# Two Helices on a β-Sheet: Learning a Binder Interface One Mutation at a Time

The target is elongation factor 1-beta from an archaeon of the TACK group, possibly a single domain of the full protein. This factor helps recharge its partner elongation factor with GTP during protein synthesis.

Target sequence: MALINIIYKIMPSEPGEELASKIVSSIRDRVKSLNATLRDYKIEPLAFGLYTIKVLFTVPEEDDNVIDSLEDILRNTSGVSSIEVVGMTRL

The binder is a minibinder of 79 residues, built mainly from helices.

Starting binder sequence: SENEKLVGILKYIAGQLENYMLEDFIEGLVLVLDELYGFRNPKVRKVLREMKKAIKKAKSKEEARKVIEKRIRKIEALQ

A model of the two together, with the target as the first chain:
Amino acid sequence: MALINIIYKIMPSEPGEELASKIVSSIRDRVKSLNATLRDYKIEPLAFGLYTIKVLFTVPEEDDNVIDSLEDILRNTSGVSSIEVVGMTRL
Amino acid sequence: SENEKLVGILKYIAGQLENYMLEDFIEGLVLVLDELYGFRNPKVRKVLREMKKAIKKAKSKEEARKVIEKRIRKIEALQ
């Protein structure tokens, strides 16, 4: 079974490292039912007390249902302003 | 919506204007705009590019505020 890695950039809607950490924790909890593995994350300062979050997920290749569900979860997690795919590689 | 959430971030940053020297505010806004540029909506990306160009030319905090407010209105009109 083929797997891919996807890197998402997530922009929190409000300042603070604590919100960024809560977003990651919420994402981890909410994706438990998906066939998607959170491999790593980074919380990085940006400006004005805002942070960015990068999350690395491993998902089954070309399983649009898993990927669509993952992206919906990411976009709809409390405190998330936006998401963007910034990397994708086949394993 | 994505545009409403983006507008929220831009309004927050506009509210920070009085807390920074103009040059520092412009630098910080450019960093945020570069991170936000990756939105897949081409019309929103165009507005962000316009804001980035215009904010670099601002000579006062009042000009900077006008630059940001104008582009917030443009983004709101796209929804």
């Amino acid at each position: 079974m083929a797997l891919i890695n996807i890197i998402y950039k997530i922009m929190p809607s409000e300042p603070g490292e604590e919100l960024a950490s809560k977003i990651v924790s919420s994402i981890r909890d909410r994706v438990k039912s998906l066939n998607a593995t959170l491999r790593d994350y980074k919380i990085e300062p940006l400006a004005f007390g805002l942070y960015t979050i990068k999350v690395l997920f491993t998902v089954p290749e070309e399983d649009d249902n898993v990927i669509d569900s993952l992206e919906d979860i990411l976009r709809n997690t409390s405190g998330v302003s936006s998401i963007e795919v910034v990397g994708m590689t086949r394993l | 919506s994505e545009n409403e959430k983006l507008v929220g971030i831009l309004k927050y940053i506009a509210g920070q204007l009085e807390n920074y020297m103009l040059e520092d505010f412009i630098e910080g806004l450019v960093l945020v705009l570069d991170e936000l540029y990756g939105f897949r909506n081409p019309k929103v990306r165009k507005v962000l590019r316009e804001m980035k160009k215009a904010i670099k030319k601002a000579k006062s905090k009042e000009e900077a505020r006008k630059v940001i407010e104008k582009r917030i209105r443009k983004i709101e009109a796209l929804q």

The site is mostly an exposed face of β-strands. Target residues K9 to P12 lie on one strand, L46, A47, L50, T52 and K54 on strands nearby, and S81 to E84 on another. Loop residues S13, P15, F48 and V80 border them, and R75 sits on a helix. The face is mixed: greasy side chains such as M11, L46, F48 and L50 lie among charged K9 and E84 and the small polar serines.

The binder meets this face with its first two helices. On helix 1, K5, I9, Y12, I13 and Q16 touch the target. Y20 follows in the loop, and helix 2 adds F25, V32, E35, L36 and F39.

No laboratory measurement stands behind any of this: the structures are modelled, and each effect is called from how favorably a structure prediction model rates the interface. Each mutant is compared with the baseline, the best design so far. A mutation joins the baseline only if the mutant is predicted to be better; otherwise the baseline stays unchanged.

## 1. G38L

The G38L variant's affinity probably sinks below the baseline's. Binder residue 38 is near the end of helix 2, where glycine only grazes target residue E84. Leucine does no more than that, so the contacts do not explain the drop. One possibility is that a bulky side chain fits poorly where glycine has none.

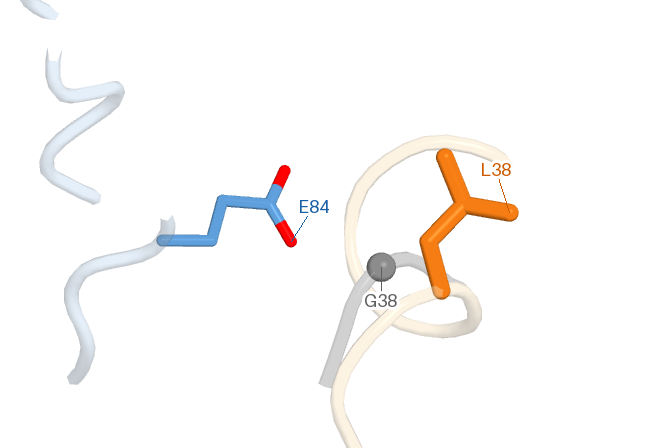
Close-up of G38L, with the old side chain gray, the new one orange and target residue E84 blue. Dashes in these pictures mark polar contacts in a single prediction; only those that persist from model to model count as bonds in the text.

## 2. Y20P

For Y20P, the model expects binding to fall sharply. Y20 sits in the loop after helix 1, and its aromatic ring rests on target F48. With proline, the model no longer settles on a trustworthy placement, so the new contacts cannot be read. Proline lacks the aromatic ring and stiffens the backbone; either change may be to blame.

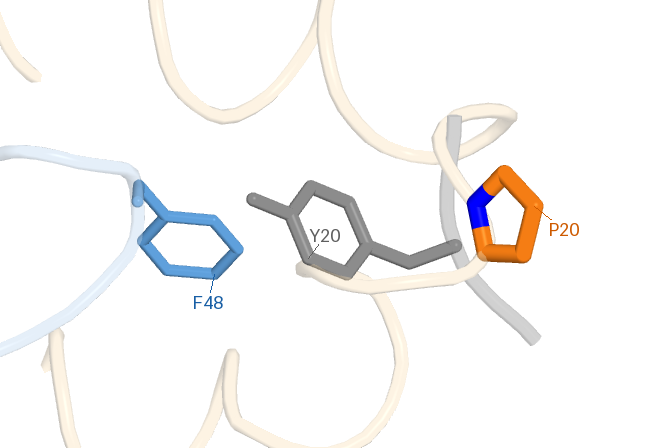
Close-up of Y20P, with the variant laid onto the earlier design's pose and target residue F48 shown.

## 3. E35Q

E35Q is expected to weaken binding. In the baseline, E35 on helix 2 forms a salt bridge with target K9, its backbone hydrogen-bonds to the same lysine, and its side chain lies against L46 and T52. Glutamine is similar in size and keeps the L46 and T52 contacts. It also has a hydrogen bond to K9, but it is uncharged, so the salt bridge disappears. That lost charge pairing is the likely reason for the decline.

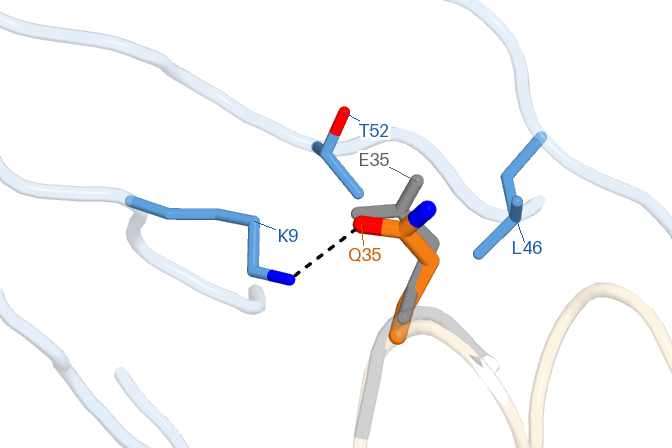
Close-up of E35Q with target residues K9, L46 and T52.

## 4. G28L

G28L on this binder probably leaves it holding the target about as tightly as the baseline does. Residue 28 is on helix 2, where glycine makes only marginal contact with target A47 and F48. Leucine packs against both, yet the prediction hardly moves. The added greasy contact may be offset by a cost that the contacts do not show.

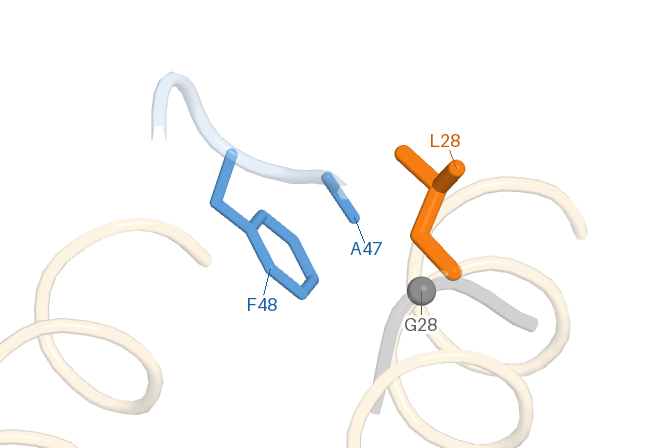
Close-up of G28L with target residues A47 and F48.

## 5. I13V

The binder bearing I13V is predicted to stick to the target about as well as the baseline. I13, on helix 1, packs against target F48 and L50. Valine is slightly smaller and keeps F48 but loses L50, while E35 gains packing on K9. The shorter side chain seems to preserve enough of the greasy contact.

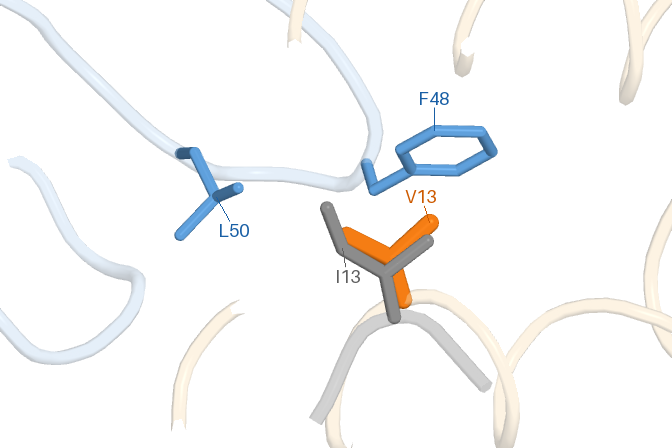
Close-up of I13V with target residues F48 and L50.

## 6. L36V

Applied to the baseline, L36V is predicted to be roughly binding-neutral. L36 on helix 2 rests against target M11. Valine is shorter and makes no lasting contact with the target. That the prediction holds anyway suggests that this particular touch on M11 contributes little.

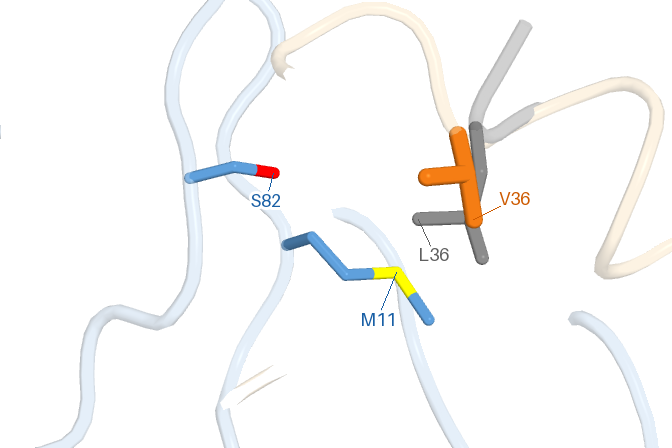
Close-up of L36V with target residues M11 and S82.

## 7. N19K

The N19K variant's affinity probably stays about level with the baseline's. N19 is near the end of helix 1 and has no stable contact with the target. Neither does the lysine that replaces it. With nothing at the interface gained or lost, even a new positive charge appears to matter little here.

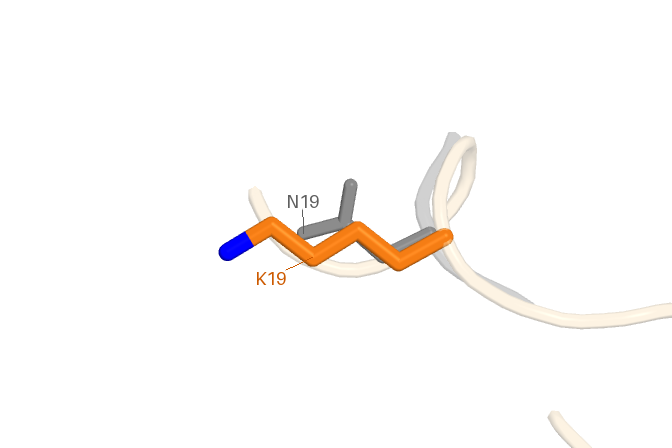
Close-up of N19K, where no target residue is close enough to be drawn.

## 8. I9M

For I9M, the model expects binding to fall. I9 on helix 1 packs against target M11. Methionine keeps that contact and adds one with L50, so the contact list alone would suggest no loss. The contacts do not explain this result, a reminder that more neighbors need not mean a better predicted interface.

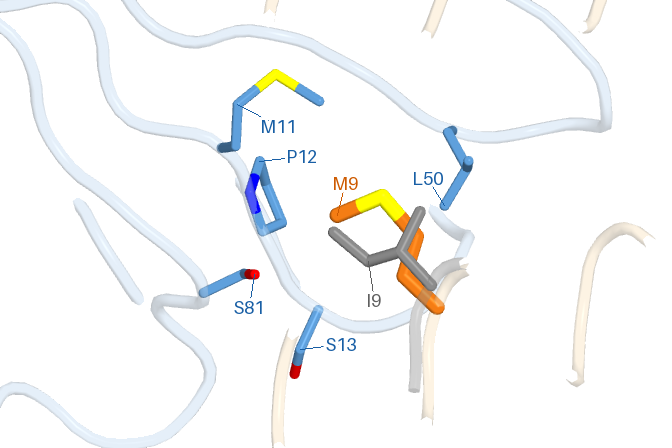
Close-up of I9M with target residues M11, P12, S13, L50 and S81.

## 9. L6R

L6R is expected to weaken binding. L6 lies early in helix 1 and only brushes target S81. Arginine brushes S81 and S82, while L36 elsewhere loses its contact with M11. That lost contact is an unlikely culprit, since L36V gives it up without a predicted penalty. Replacing a greasy side chain with a charged one may instead disturb the binder itself, though the contacts cannot confirm it.

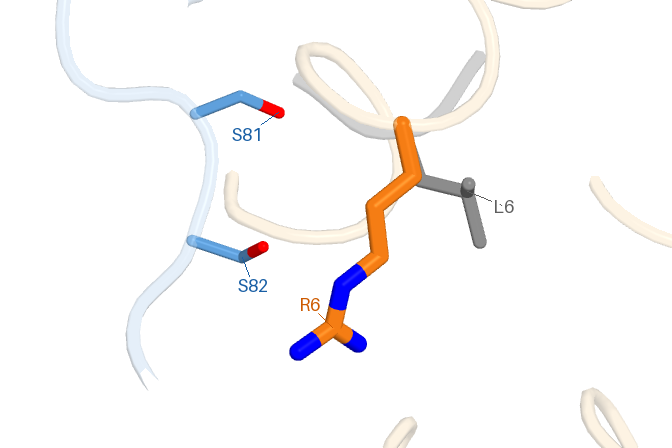
Close-up of L6R with target residues S81 and S82.

## 10. E35D

E35D on this binder probably makes it hold the target more loosely than the baseline does. Aspartate keeps the negative charge, the salt bridge with target K9 and packing on L46. The backbone hydrogen bond to K9 and the contact with T52 are gone. Aspartate is one carbon shorter than glutamate, so charge without full reach seems insufficient here.

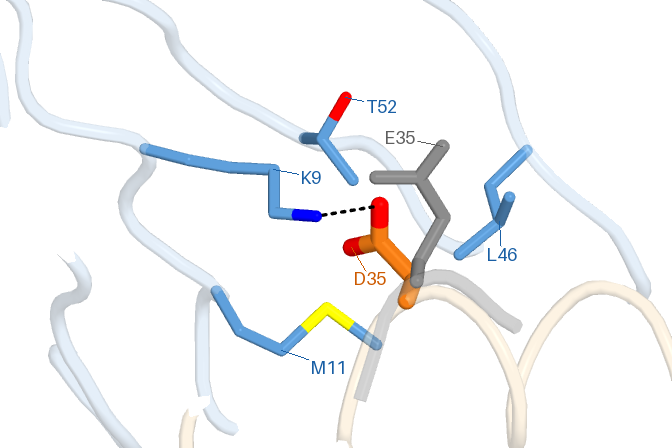
Close-up of E35D with target residues K9, M11, L46 and T52.

## 11. F39M

The binder bearing F39M is predicted to stick to the target better than the baseline. At the end of helix 2, F39 touches only target S82. Methionine keeps S82 and also packs against K9, M11 and E84, while I9 loses its contact with M11. A long, flexible side chain probably suits this mixed surface better than a rigid ring. F39M joins the baseline, and the mutants that follow carry it.

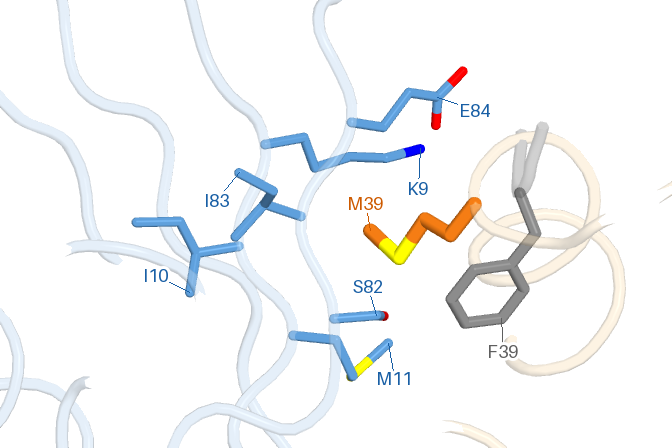
Close-up of F39M with target residues K9, I10, M11, S82, I83 and E84.

## 12. E35A

Applied to the new baseline, E35A is predicted to disfavor binding. E35 now packs on target K9, M11, L46 and T52, alongside its salt bridge and backbone hydrogen bond to K9. Alanine keeps only the backbone bond and the L46 contact. M39 also loses K9 and M11, although I9 regains M11. The missing charge and side-chain length probably account for much of the loss.

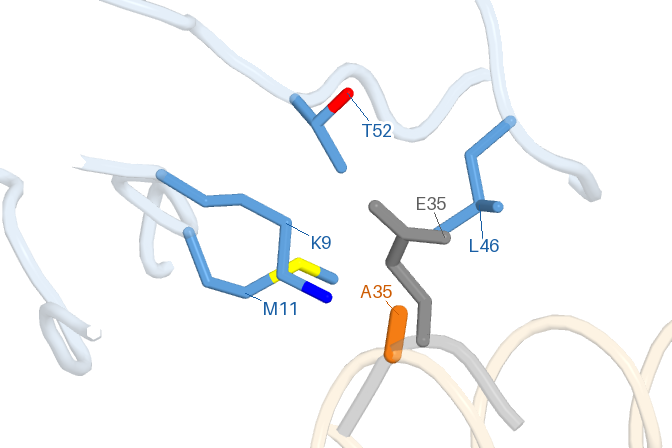
Close-up of E35A with target residues K9, M11, L46 and T52.

## 13. K5L

The K5L variant's affinity probably sinks below the baseline's. K5, near the start of helix 1, uses its side chain to hydrogen-bond to the backbone of target V80 and also packs against S81. Leucine still packs on S81 but cannot form the hydrogen bond. Losing that polar link is the likely cause.

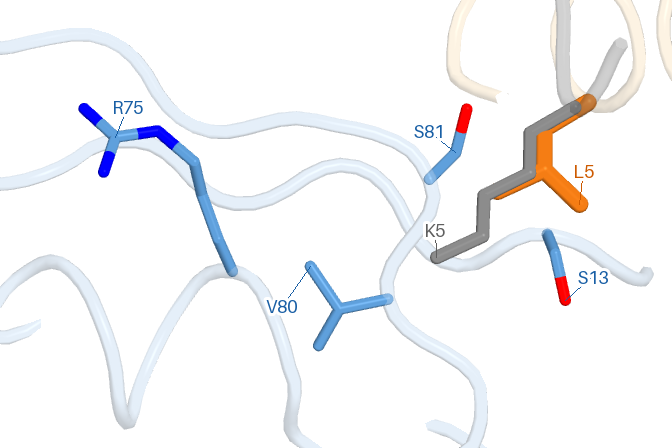
Close-up of K5L with target residues S13, R75, V80 and S81.

## 14. G38K

For G38K, the model expects binding to fall. Glycine 38 merely grazes target E84, whereas lysine brings a positive charge close to the positively charged K9. E35 loses its backbone hydrogen bond to K9 and its T52 contact, and R40 loses a hydrogen bond to S82, while V32 gains L50. Charge repulsion may contribute, but uncharged G38L is also predicted to be worse, so added bulk remains a possible shared problem.

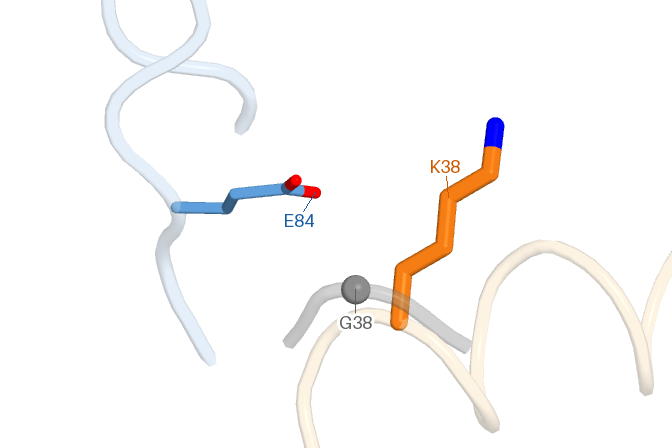
Close-up of G38K with target residue E84.

## 15. I13Y

I13Y is expected to weaken binding severely. Isoleucine 13 packs against target F48 and L50. With tyrosine, the model finds no placement it can trust, so no new contacts can be read. Tyrosine is much larger and carries a polar hydroxyl, and it may not fit the space isoleucine fills. The smaller valine, by contrast, is predicted to be tolerated at this position.

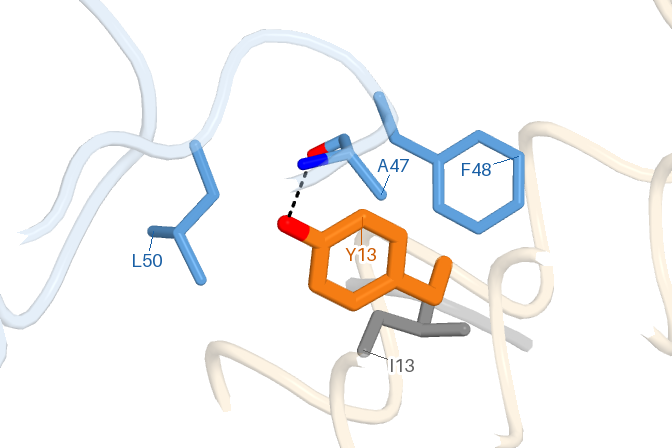
Close-up of I13Y with target residues A47, F48 and L50.

## 16. E35K

E35K on this binder probably makes it hold the target far more loosely than the baseline does. Lysine replaces a negative charge with a positive one opposite target K9, so attraction likely gives way to repulsion. The backbone hydrogen bond to K9 and the L46 contact remain, but the salt bridge and the packing on K9, M11 and T52 vanish. Y12 also loses F48 and R40 its hydrogen bond to S82, while K5 gains one to the backbone of R75.

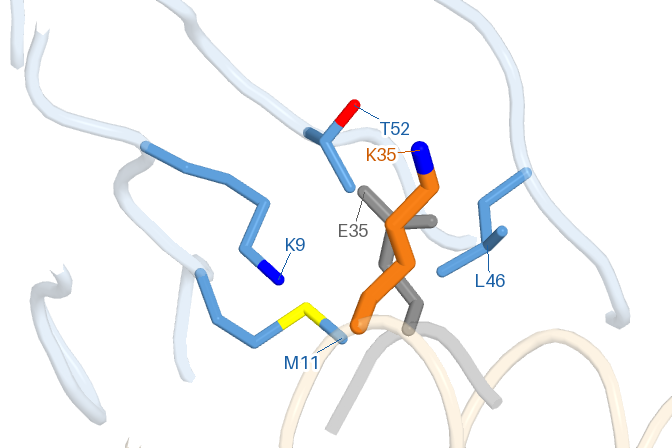
Close-up of E35K with target residues K9, M11, L46 and T52.

## 17. L6A

The binder bearing L6A is predicted to stick to the target far worse than the baseline. L6 barely meets target S81, and alanine has no stable contact at all. The larger shifts lie elsewhere: E35 loses its backbone hydrogen bond to K9, and M39 loses K9 and M11, despite gains by K5 on V80, I9 on M11 and V32 on L50. Leucine's greasy bulk may matter more for supporting the binder than for touching the target, which would also fit L6R.

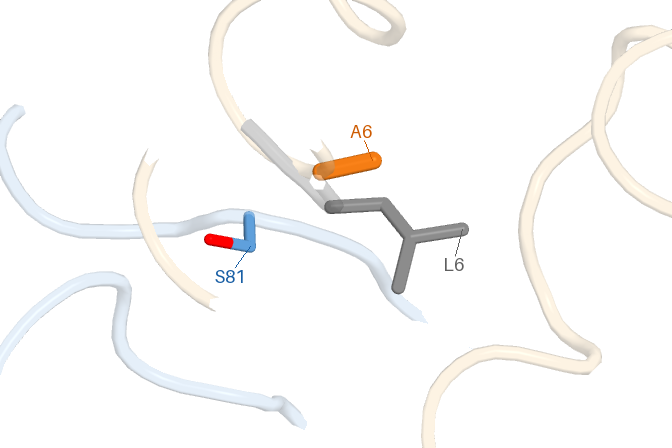
Close-up of L6A with target residue S81.

## 18. Y12A

Applied to the baseline, Y12A is predicted to disfavor binding strongly. Y12, in the middle of helix 1, packs on target P15, F48 and L50, and its side chain hydrogen-bonds to the backbone of F48. Alanine makes no stable contact. I13 also loses L50 and Q16 loses F48, with only L29 gaining F48. Removing a large aromatic ring and its hydroxyl together probably explains most of the damage.

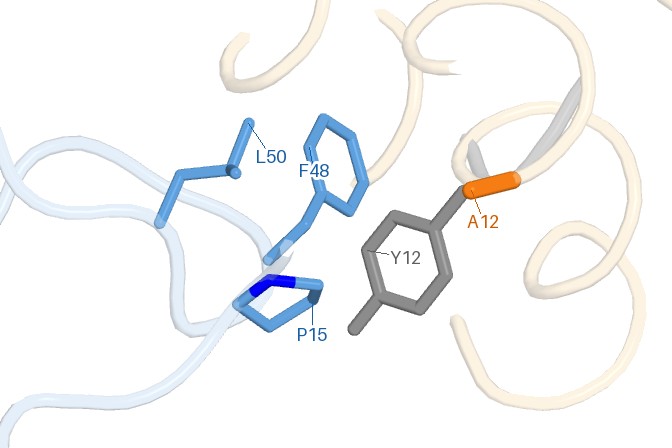
Close-up of Y12A with target residues P15, F48 and L50.

## 19. R40Y

The R40Y variant's affinity probably rises above the baseline's. R40, in the loop just after helix 2, hydrogen-bonds to target S81 and S82. Tyrosine keeps the bond to S82, gives up S81 and packs against S82. Nearby, I9 regains M11 and M39 reaches I83. Tyrosine can pair a polar hydroxyl with a broad ring, which probably suits this spot. R40Y joins F39M in the baseline.

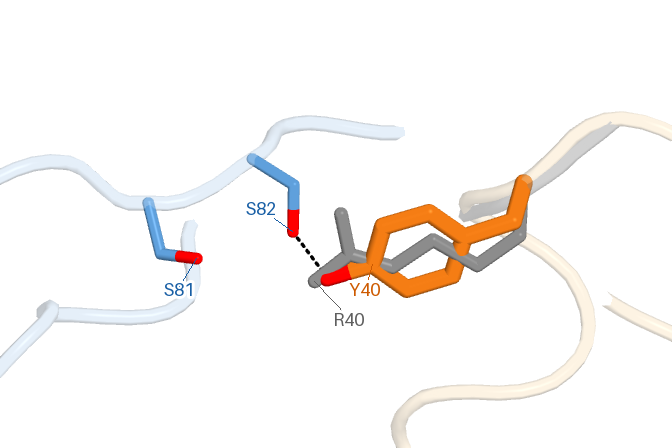
Close-up of R40Y with target residues S81 and S82.

## The Final Design

The best design of the series is the starting binder with F39M/R40Y. It is predicted to bind far better than the start, and its modelled interface is confident. Whether it binds in reality remains unknown.

Final binder sequence: SENEKLVGILKYIAGQLENYMLEDFIEGLVLVLDELYGMYNPKVRKVLREMKKAIKKAKSKEEARKVIEKRIRKIEALQ

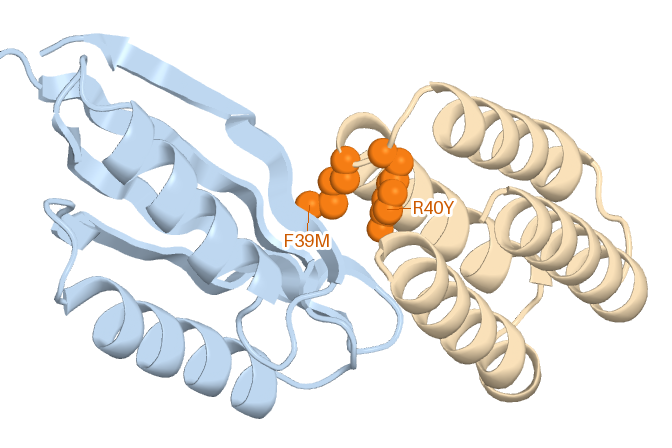
The whole final complex, with the target pale blue, the binder pale orange and the side chains that differ from the start as orange spheres.

## What This Target Wants from a Binder

The predictions favor a greasy, partly aromatic surface around target F48. Tyrosine at binder position 12 looks especially valuable, and tyrosine at 20 is far preferred to proline. Position 13 favors a modest aliphatic side chain: isoleucine and valine look equivalent, while tyrosine looks far too demanding. Q16, F25 and V32 also touch F48, but no mutation tests them.

Opposite target K9, the predictions favor glutamate at position 35. Glutamine lacks the charge, aspartate the length, alanine both, and lysine has the wrong charge; all four are predicted to be worse, lysine by a wide margin. At position 5, lysine's hydrogen bond to the V80 backbone appears worth keeping.

Along the strand from S81 to E84, methionine at 39 and tyrosine at 40 are the favored choices, one flexible and far-reaching, the other both aromatic and polar. Glycine at 38 is preferred to leucine or lysine, and isoleucine at 9 to methionine, though the contacts do not settle why.

Finally, contact counts can mislead. L6 hardly touches the target, yet both of its replacements are predicted to hurt, whereas changes at 19, 28 and 36 make little difference. The predictions therefore favor keeping the aromatic, charged and supporting positions intact, and avoiding positive charge near K9 or extra bulk at position 38.